Helical minibinder substitutions against a GSKIP domain-containing protein

A lone phenylalanine marked the site on this GSKIP domain-containing protein from Unionidae, sitting between a group of tyrosines and a helical strip of leucines edged by basic residues. All structures were computed, and every change in binding reflected a prediction model's assessment of the interface rather than a measurement.

Target sequence: MDDEDNYSLKIEANEIVKEVSYSVNEVKVSEKLPKTKELVYLNICTKENVKLCVELSLQGYRVVSRNYDIIEEKMSESRFFETIYALLDTLSPGYRNTFSEALMMKLQGLQQQRAQKGEEST

Starting binder, with 66 residues and two helices: SEEREELEEILREAFELLPHLFHYARHRLETASPEEREEIIESAESLAKMIVEFIAEVIEDLRELQ

Backbone model:
């Protein structure tokens, strides 16, 4: 992991938002909590309508509260996950159960776009 | 051309589905039971095949525009 460049956990967080948006109700990088090269927070609402604030650091991902933009001291000792996918797979059955469907829906959308353009050609 | 640019964007988006599928499958397999593992593999294989077949179709469309 190269964490010495201008690239940062901020960039990783933005990619994560894109990758998991298929299978959660909402995911965004927190704009109210600290954002540095080595520390970013994500606000996630799962398919179960559970709000989570997730800390992303060099140690991995952990839940720091069950609210957006809040760090609760009692949650700071919660388990670290190696990836956001592991965290969501553990905490959100809806994430596990809808990812394939969401990906299929995206593919079907692309198929529809192609079909419409095909009608415009000779 | 506009038609070619649109197909190129569709192709790019289709290619992006593969890393998402890969991350999902790898992640699920890390904690899967023996029963879950077979289901995950079959599901991932089916979706990967559909994605690759679609990509091939879009590439053929681009070739035909030449």
């Amino acid at each position: 992991m190269d964490d010495e460049d201008n690239y940062s956990l901020k960039i990783e967080a933005n990619e994560i938002v894109k990758e998991v948006s298929y299978s959660v109700n909402e995911v965004k990088v927190s704009e109210k909590l600290p954002k540095t090269k080595e520390l970013v927070y994500l606000n996630i609402c799962t398919k179960e309508n559970v709000k989570l604030c997730v800390e992303l650091s060099l140690q991995g991902y952990r839940v720091v509260s069950r609210n957006y933009d809040i760090i609760e001291e009692k949650m700071s000792e919660s388990r670290f996950f190696e990836t956001i996918y592991a965290l969501l797979d553990t905490l959100s059955p809806g994430y596990r159960n809808t990812f394939s469907e969401a990906l299929m829906m995206k593919l079907q959308g692309l198929q529809q776009q192609r079909a419409q353009k095909g009608e415009e050609s000779t | 051309s506009e038609e070619r640019e649109e197909l190129e964007e569709i192709l790019r988006e289709a290619f992006e589905l593969l890393p998402h599928l890969f991350h999902y499958a790898r992640h699920r397999l890390e904690t899967a039971s023996p029963e879950e593992r077979e289901e995950i593999i079959e599901s991932a294989e089916s979706l990967a095949k559909m994605i690759v077949e679609f990509i091939a179709e879009v590439i053929e469309d681009l070739r035909e525009l030449q």

The first mutant, Glu2Arg, changed a binder residue that had no lasting contact with the target. It was predicted to be on par with the starting design, which remained the current lead. The arginine found no steady partner either, probably explaining why the charge reversal mattered little.

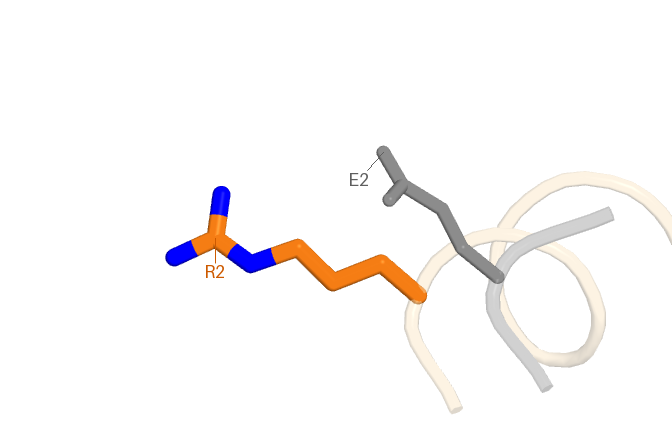
Glu2Arg is shown with the old side chain gray and the new one orange, with no target residue (otherwise blue) near enough to draw. In every panel, a dashed line is a polar contact in that particular model; the text follows the consensus of the predictions, so the two can differ.

Glu13Asp/Leu47Ile/Ile51Phe altered both helices. Glu13 had formed a salt bridge with target Lys106, Leu47 had rested on target Leu103 and Met104, and Ile51 had grazed target Leu107. The mutant was predicted to bind less readily. It could not be placed reliably on the target, so no contacts explained the loss.

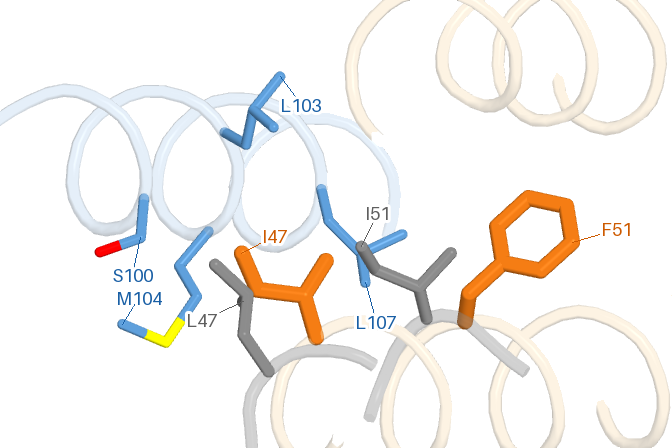
Leu47Ile and Ile51Phe are shown with target Ser100, Leu103, Met104 and Leu107.

Arg28Lys replaced an arginine lying near the like charge of target Arg96. The substitution left predicted binding about as it was. The lysine formed a salt bridge with target Asp89, a gain perhaps offset when binder Tyr24 lost its hydrogen bond to the target backbone.

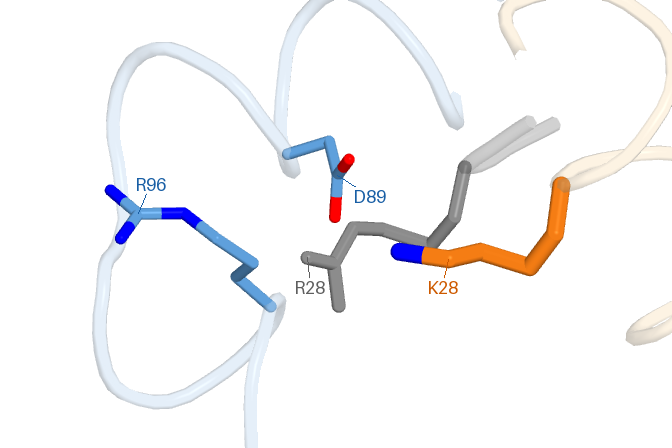
Arg28Lys is shown with target Asp89 and Arg96.

In Glu3Arg/Pro19Ala/His27Tyr, only the histidine had held steady contacts, against target Tyr85, Ala86 and Asp89. Predicted affinity improved, and this mutant became the current lead. Tyr27 kept that packing and hydrogen-bonded to target Asp89, while Arg3 reached target Lys117 and the backbone of Arg114. Ala19 stayed out of contact. Longer hydrogen-bond donors at opposite ends of the first helix may have helped, though no substitution was tested alone.

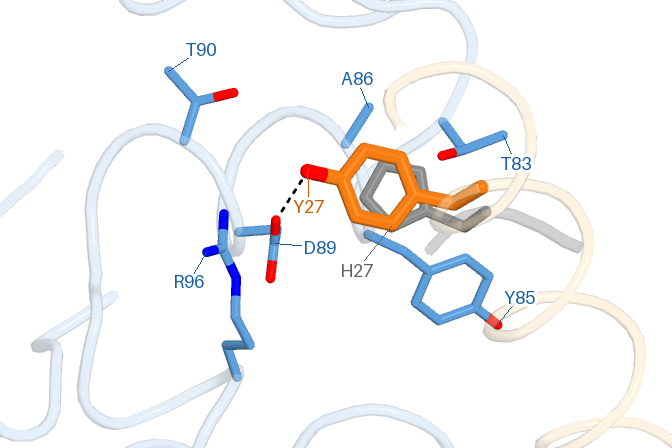
His27Tyr is shown with target Tyr85, Ala86 and Asp89.

Ser43Gln/Leu47Asn/Met50Lys changed the second helix, where Ser43 had scarcely reached target Ser100, and Leu47 and Met50 had lain against target Met104. The result was expected to be a better binder and became the current lead. Gln43 and Asn47 both hydrogen-bonded to target Ser100, and Asn47 still met Met104, which Lys50 only brushed. Amides plausibly suited the serine hydroxyl at the edge of the hydrophobic strip, but the gain belonged to the whole set.

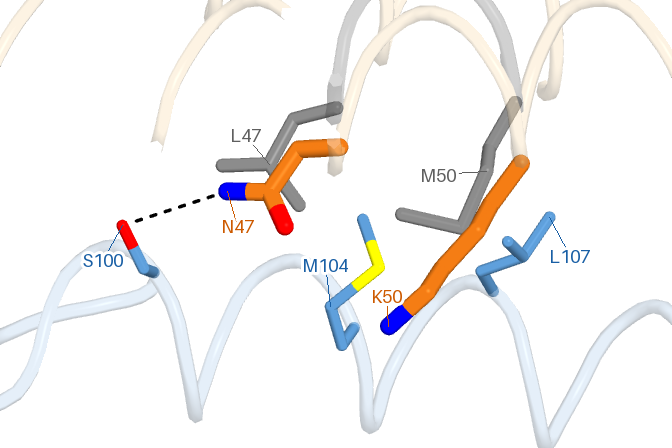
Leu47Asn and Met50Lys are shown with target Ser100, Met104 and Leu107.

Glu13Val/Leu17Ile/Tyr27Ile replaced the partners of target Lys106 and Asp89, along with a leucine nestled among target Tyr22, Leu103, Lys106 and Leu107. As modelled, it bound less readily than the current lead. Val13 could not form the salt bridge, Ile27 could not supply the hydrogen bond, and Ile17 missed target Tyr22. The lost polar contacts offered a likely explanation.

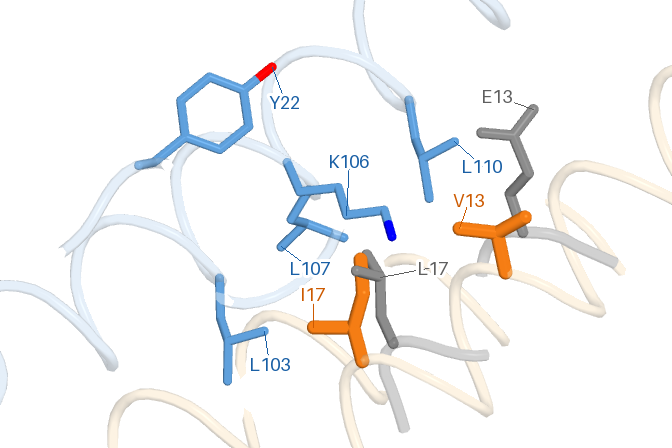
Leu17Ile and Glu13Val are shown with target Tyr22, Lys106 and Leu110.

Leu17Val/Tyr24His/Asn47Gln changed that same leucine, a tyrosine lying against target Tyr95 and Phe99, and the asparagine bonded to target Ser100. Together they weakened predicted binding. Val17 no longer reached target Tyr22 or Leu107, and His24 lost target Tyr95, whereas Gln47 kept the asparagine's contacts. The smaller side chains at 17 and 24 probably covered the hydrophobic surface less fully.

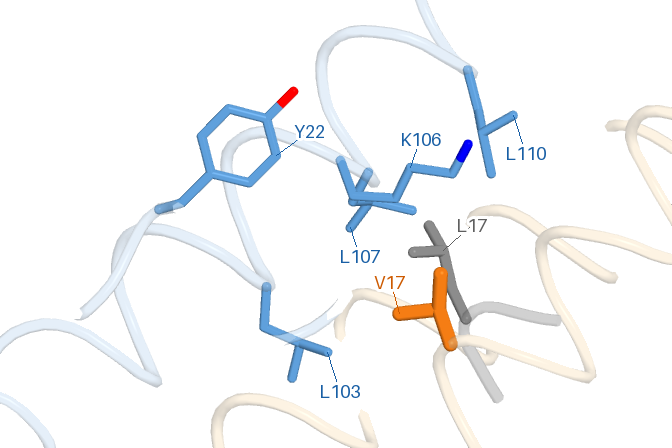
Leu17Val is shown with target Tyr22, Leu103, Lys106 and Leu107.

In Glu6Gly/Tyr24Trp/Ile51Glu, the outgoing residues had touched target Lys117, the Tyr95 and Phe99 pair, and Met104, respectively. Computed affinity worsened. Gly6 barely met its former partner, Trp24 kept only target Phe99, and Glu51 sat loosely beside target Leu103, Met104 and Leu107. A charge near nonpolar residues, an ill-fitting ring and a helix-loosening glycine could each have contributed.

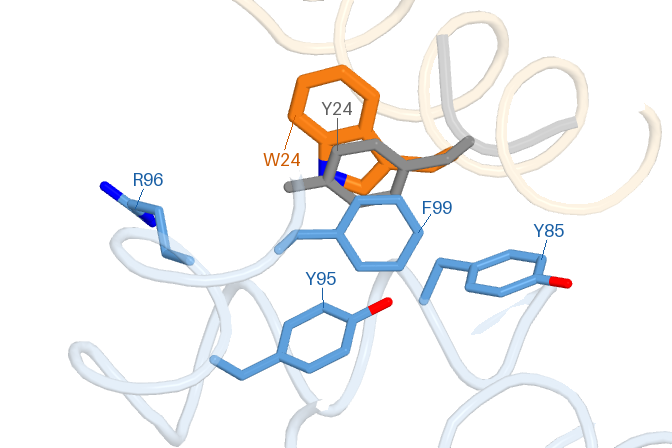
Tyr24Trp is shown with target Tyr85, Tyr95, Arg96 and Phe99.

Leu21Phe/His23Phe/Val58Tyr introduced larger aromatic side chains. Leu21 had leaned on target Leu103, His23 had skimmed target Glu19 and Tyr85, and Val58 had just reached target Arg114. The prediction was a far poorer binder than the current lead. No dependable bound arrangement emerged, so crowding by the rings remained only a guess.

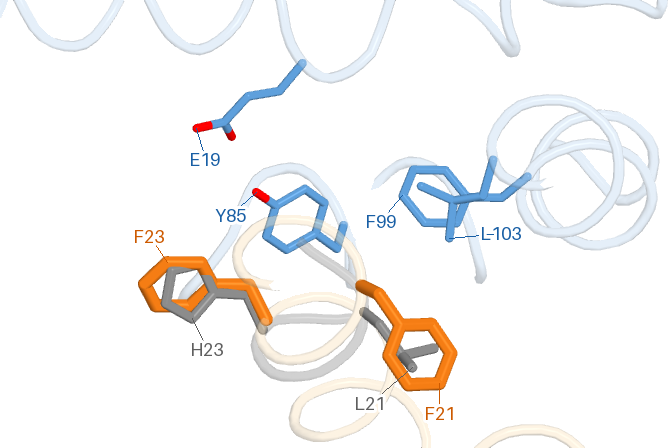
Leu21Phe and His23Phe are shown with target Glu19, Tyr85, Phe99 and Leu103.

Arg28Gly/Ile51Val/Asp61Gln changed an arginine against target Arg96, an isoleucine against target Met104 and an aspartate salt-bridged to target Arg114. The mutant was expected to bind much less readily. Gly28 and Val51 made only glancing contacts, and Gln61 met target Arg114 through a hydrogen bond instead. Lost charge pairing, thinner packing and a more flexible helix may have added up.

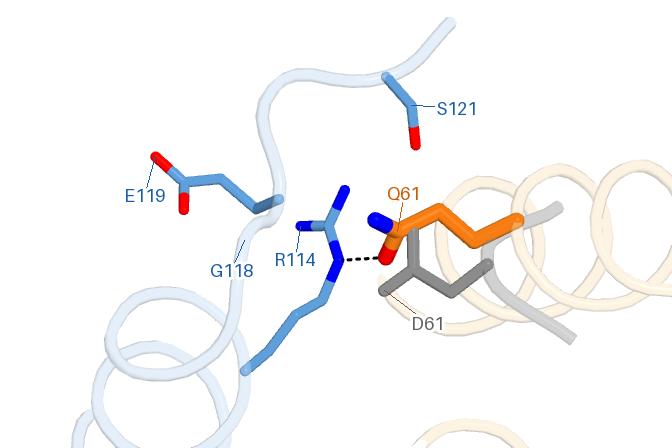
Asp61Gln is shown with target Arg114, Gly118, Glu119 and Ser121.

Arg3Glu/Glu13Asp/Leu17Ile reverted the arginine beside target Lys117, shortened the acid paired with target Lys106 and reshaped the leucine touching target Tyr22. These substitutions weakened modelled binding. Glu3 still touched target Lys117, and Ile17 traded target Tyr22 for Leu110. Asp13 lost the salt bridge despite keeping its charge, suggesting that glutamate's extra reach mattered, although the reversion may also have cost something.

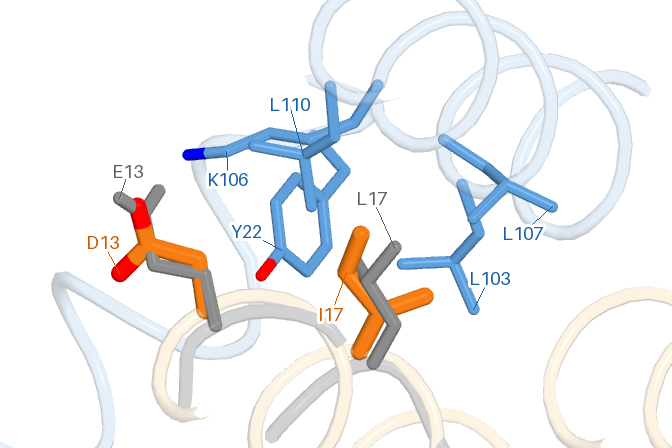
Leu17Ile and Glu13Asp are shown with target Tyr22, Lys106 and Leu110.

Glu16Leu replaced a glutamate with no consistent target contact. Predicted affinity improved greatly, making this the current lead. Leu16 settled against target Lys18, and nearby binder His20 gained backbone-mediated hydrogen bonds with target Glu19 and packing with target Val20. Leucine probably suited the lysine's hydrocarbon stem, and removing an acid near target Glu15 and Glu19 may have eased repulsion.

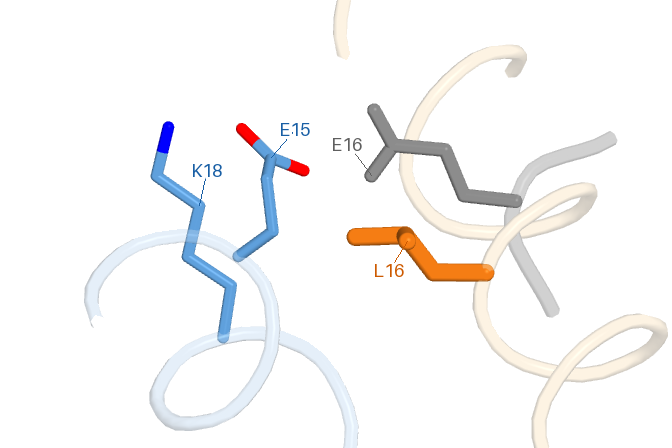
Glu16Leu is shown with target Glu15 and Lys18.

In Glu6Gln/Arg28Lys/Asn47Gln, Glu6 had touched target Lys117, Arg28 had met target Arg96, and Asn47 had bonded to target Ser100. The mutant was computed to be on par with the current lead and was not kept. Gln6 hydrogen-bonded to the backbone of target Gln113, Lys28 grazed target Asp89, and Gln47 lost the serine bond but stayed against target Leu103 and Met104. Small gains and losses may have cancelled.

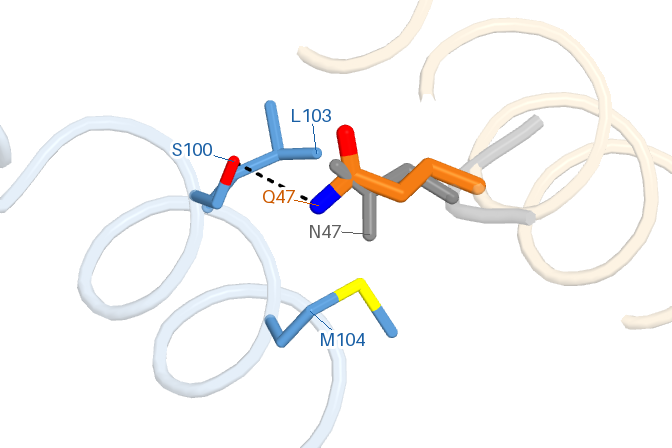
Asn47Gln is shown with target Ser100, Leu103 and Met104.

Ala14Glu/Leu16Phe/Tyr24Trp changed an alanine just touching target Leu110, the leucine on target Lys18, and a tyrosine that now bonded to target Asp89 while resting on Tyr95 and Phe99. It was predicted to bind less readily. Phe16 spread across target Glu15, Lys18 and Glu19, but Trp24 again retained only target Phe99, and binder His23 lost its hydrogen bonds. Both tryptophan mutants thus hinted that tyrosine fitted better, though neither isolated the substitution.

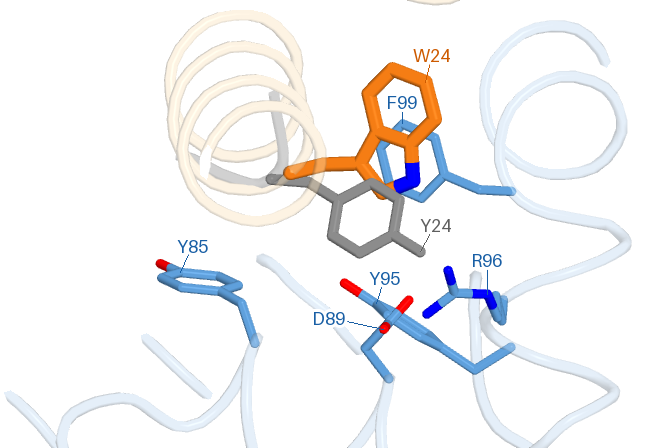
Tyr24Trp is shown with target Asp89, Tyr95 and Phe99.

In Glu6Gln/Glu9Arg/His23Lys, Glu6 had lain against target Lys117, Glu9 had lacked a steady partner, and His23 had hydrogen-bonded to target Glu19 and Tyr85. The set sharply weakened predicted binding. Gln6 bonded to the backbone of target Gln113, a residue Arg9 only brushed. Lys23 salt-bridged to target Glu19 but lost the tyrosine bond, and binder His20 lost a backbone bond to that same glutamate. Since Gln6 had been tolerated earlier, disruption of the histidine network seemed the likelier cause.

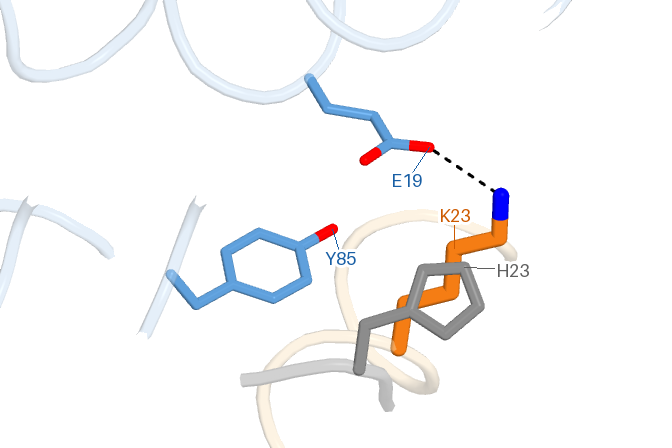
His23Lys is shown with target Glu19 and Tyr85.

Glu6Asp/Leu17Lys/Glu57Leu replaced the glutamate against target Lys117, the leucine on the hydrophobic strip and a glutamate salt-bridged to target Arg114. Computed affinity worsened markedly. Asp6 fell out of contact, Lys17 lost target Tyr22 and Leu107, and the salt bridges from binder positions 13 and 57 disappeared. Putting a charge on nonpolar surface near target Lys106 while removing an acid from beside Arg114 probably worked against the site's chemistry.

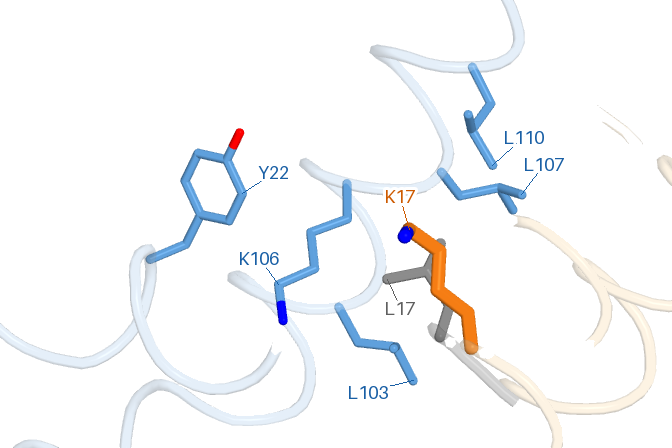
Leu17Lys is shown with target Tyr22, Leu103, Lys106 and Leu107.

Arg28His exchanged the arginine resting on target Arg96. The mutant was expected to be on par with the current lead, which was retained. His28 only skimmed target Asp89, suggesting that the arginine's contact had offered little net benefit.

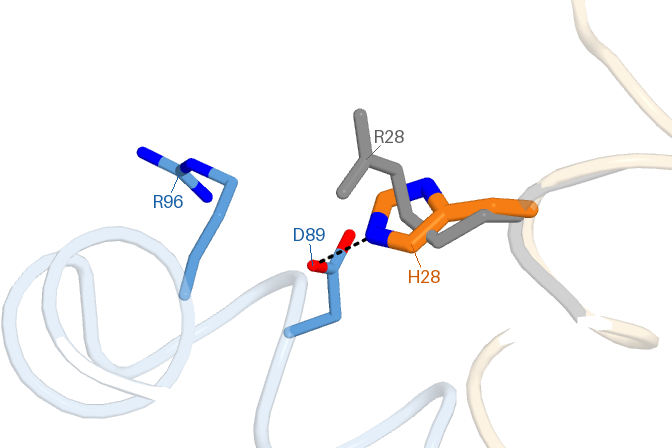
Arg28His is shown with target Asp89 and Arg96.

Leu17Ile alone changed the residue among target Tyr22, Leu103, Lys106 and Leu107. The binder was predicted to bind about as before, and the substitution was not carried forward. Ile17 swapped target Tyr22 for Leu110 and kept the other contacts, apparently an even trade. This suggested that the earlier Ile17 mutants had suffered mainly from their accompanying substitutions.

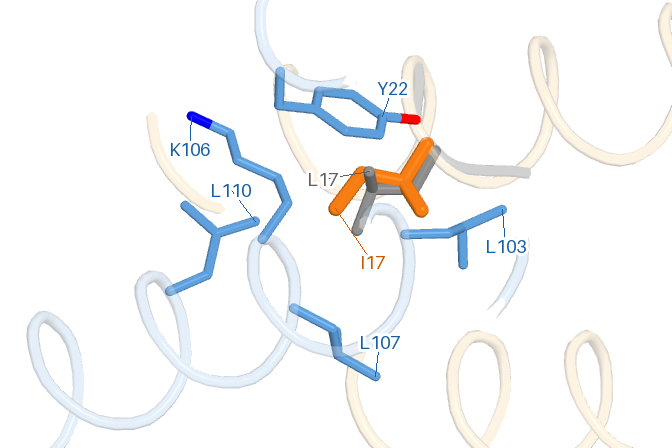
Leu17Ile is shown with target Tyr22, Leu103, Lys106, Leu107 and Leu110.

The best design overall was Glu3Arg/Glu16Leu/Pro19Ala/His27Tyr/Ser43Gln/Leu47Asn/Met50Lys. Its interface was modelled with confidence, and it was predicted to bind far better than the start.

Final sequence: SERREELEEILREAFLLLAHLFHYARYRLETASPEEREEIIEQAESNAKKIVEFIAEVIEDLRELQ

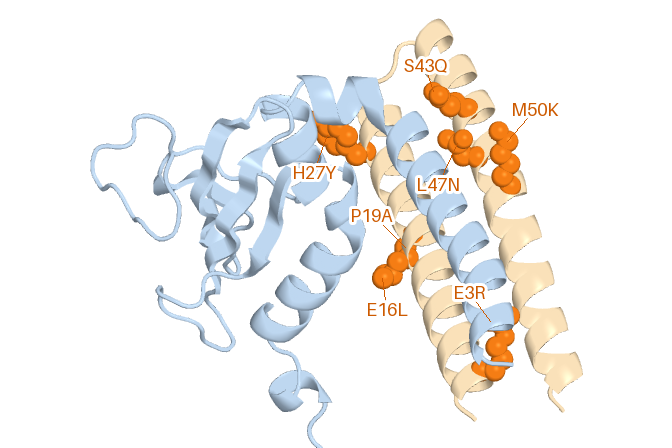
The whole final complex is shown with the target pale blue, the binder pale orange and the side chains that differ from the start as orange spheres.

The predictions favored leucine at binder position 16 against target Lys18, the only gain traced to a single substitution. Along the target's leucine strip, they favored leucine or isoleucine at 17, accompanied by binder Leu21, Ile51 and the untested Phe54. Around the target's aromatic group, the interface rested on binder His20, also never varied, with His23 bonding to target Glu19 and Tyr85, and tyrosines at 24 and 27 bonding to target Asp89.

On the evidence of combined substitutions, the predictions also favored binder Arg3, amides at 43 and 47 near target Ser100, glutamate at 13 for target Lys106, and acids at 57 and 61 for target Arg114. Binder positions 2 and 28 allowed some variation. The choices to avoid, all inferred from mutants with several changes, were charges at 17 or 51, valine at 17, lysine at 23, histidine or tryptophan at 24, glycine within the first helix, and bulky rings added together at 21, 23 and 58.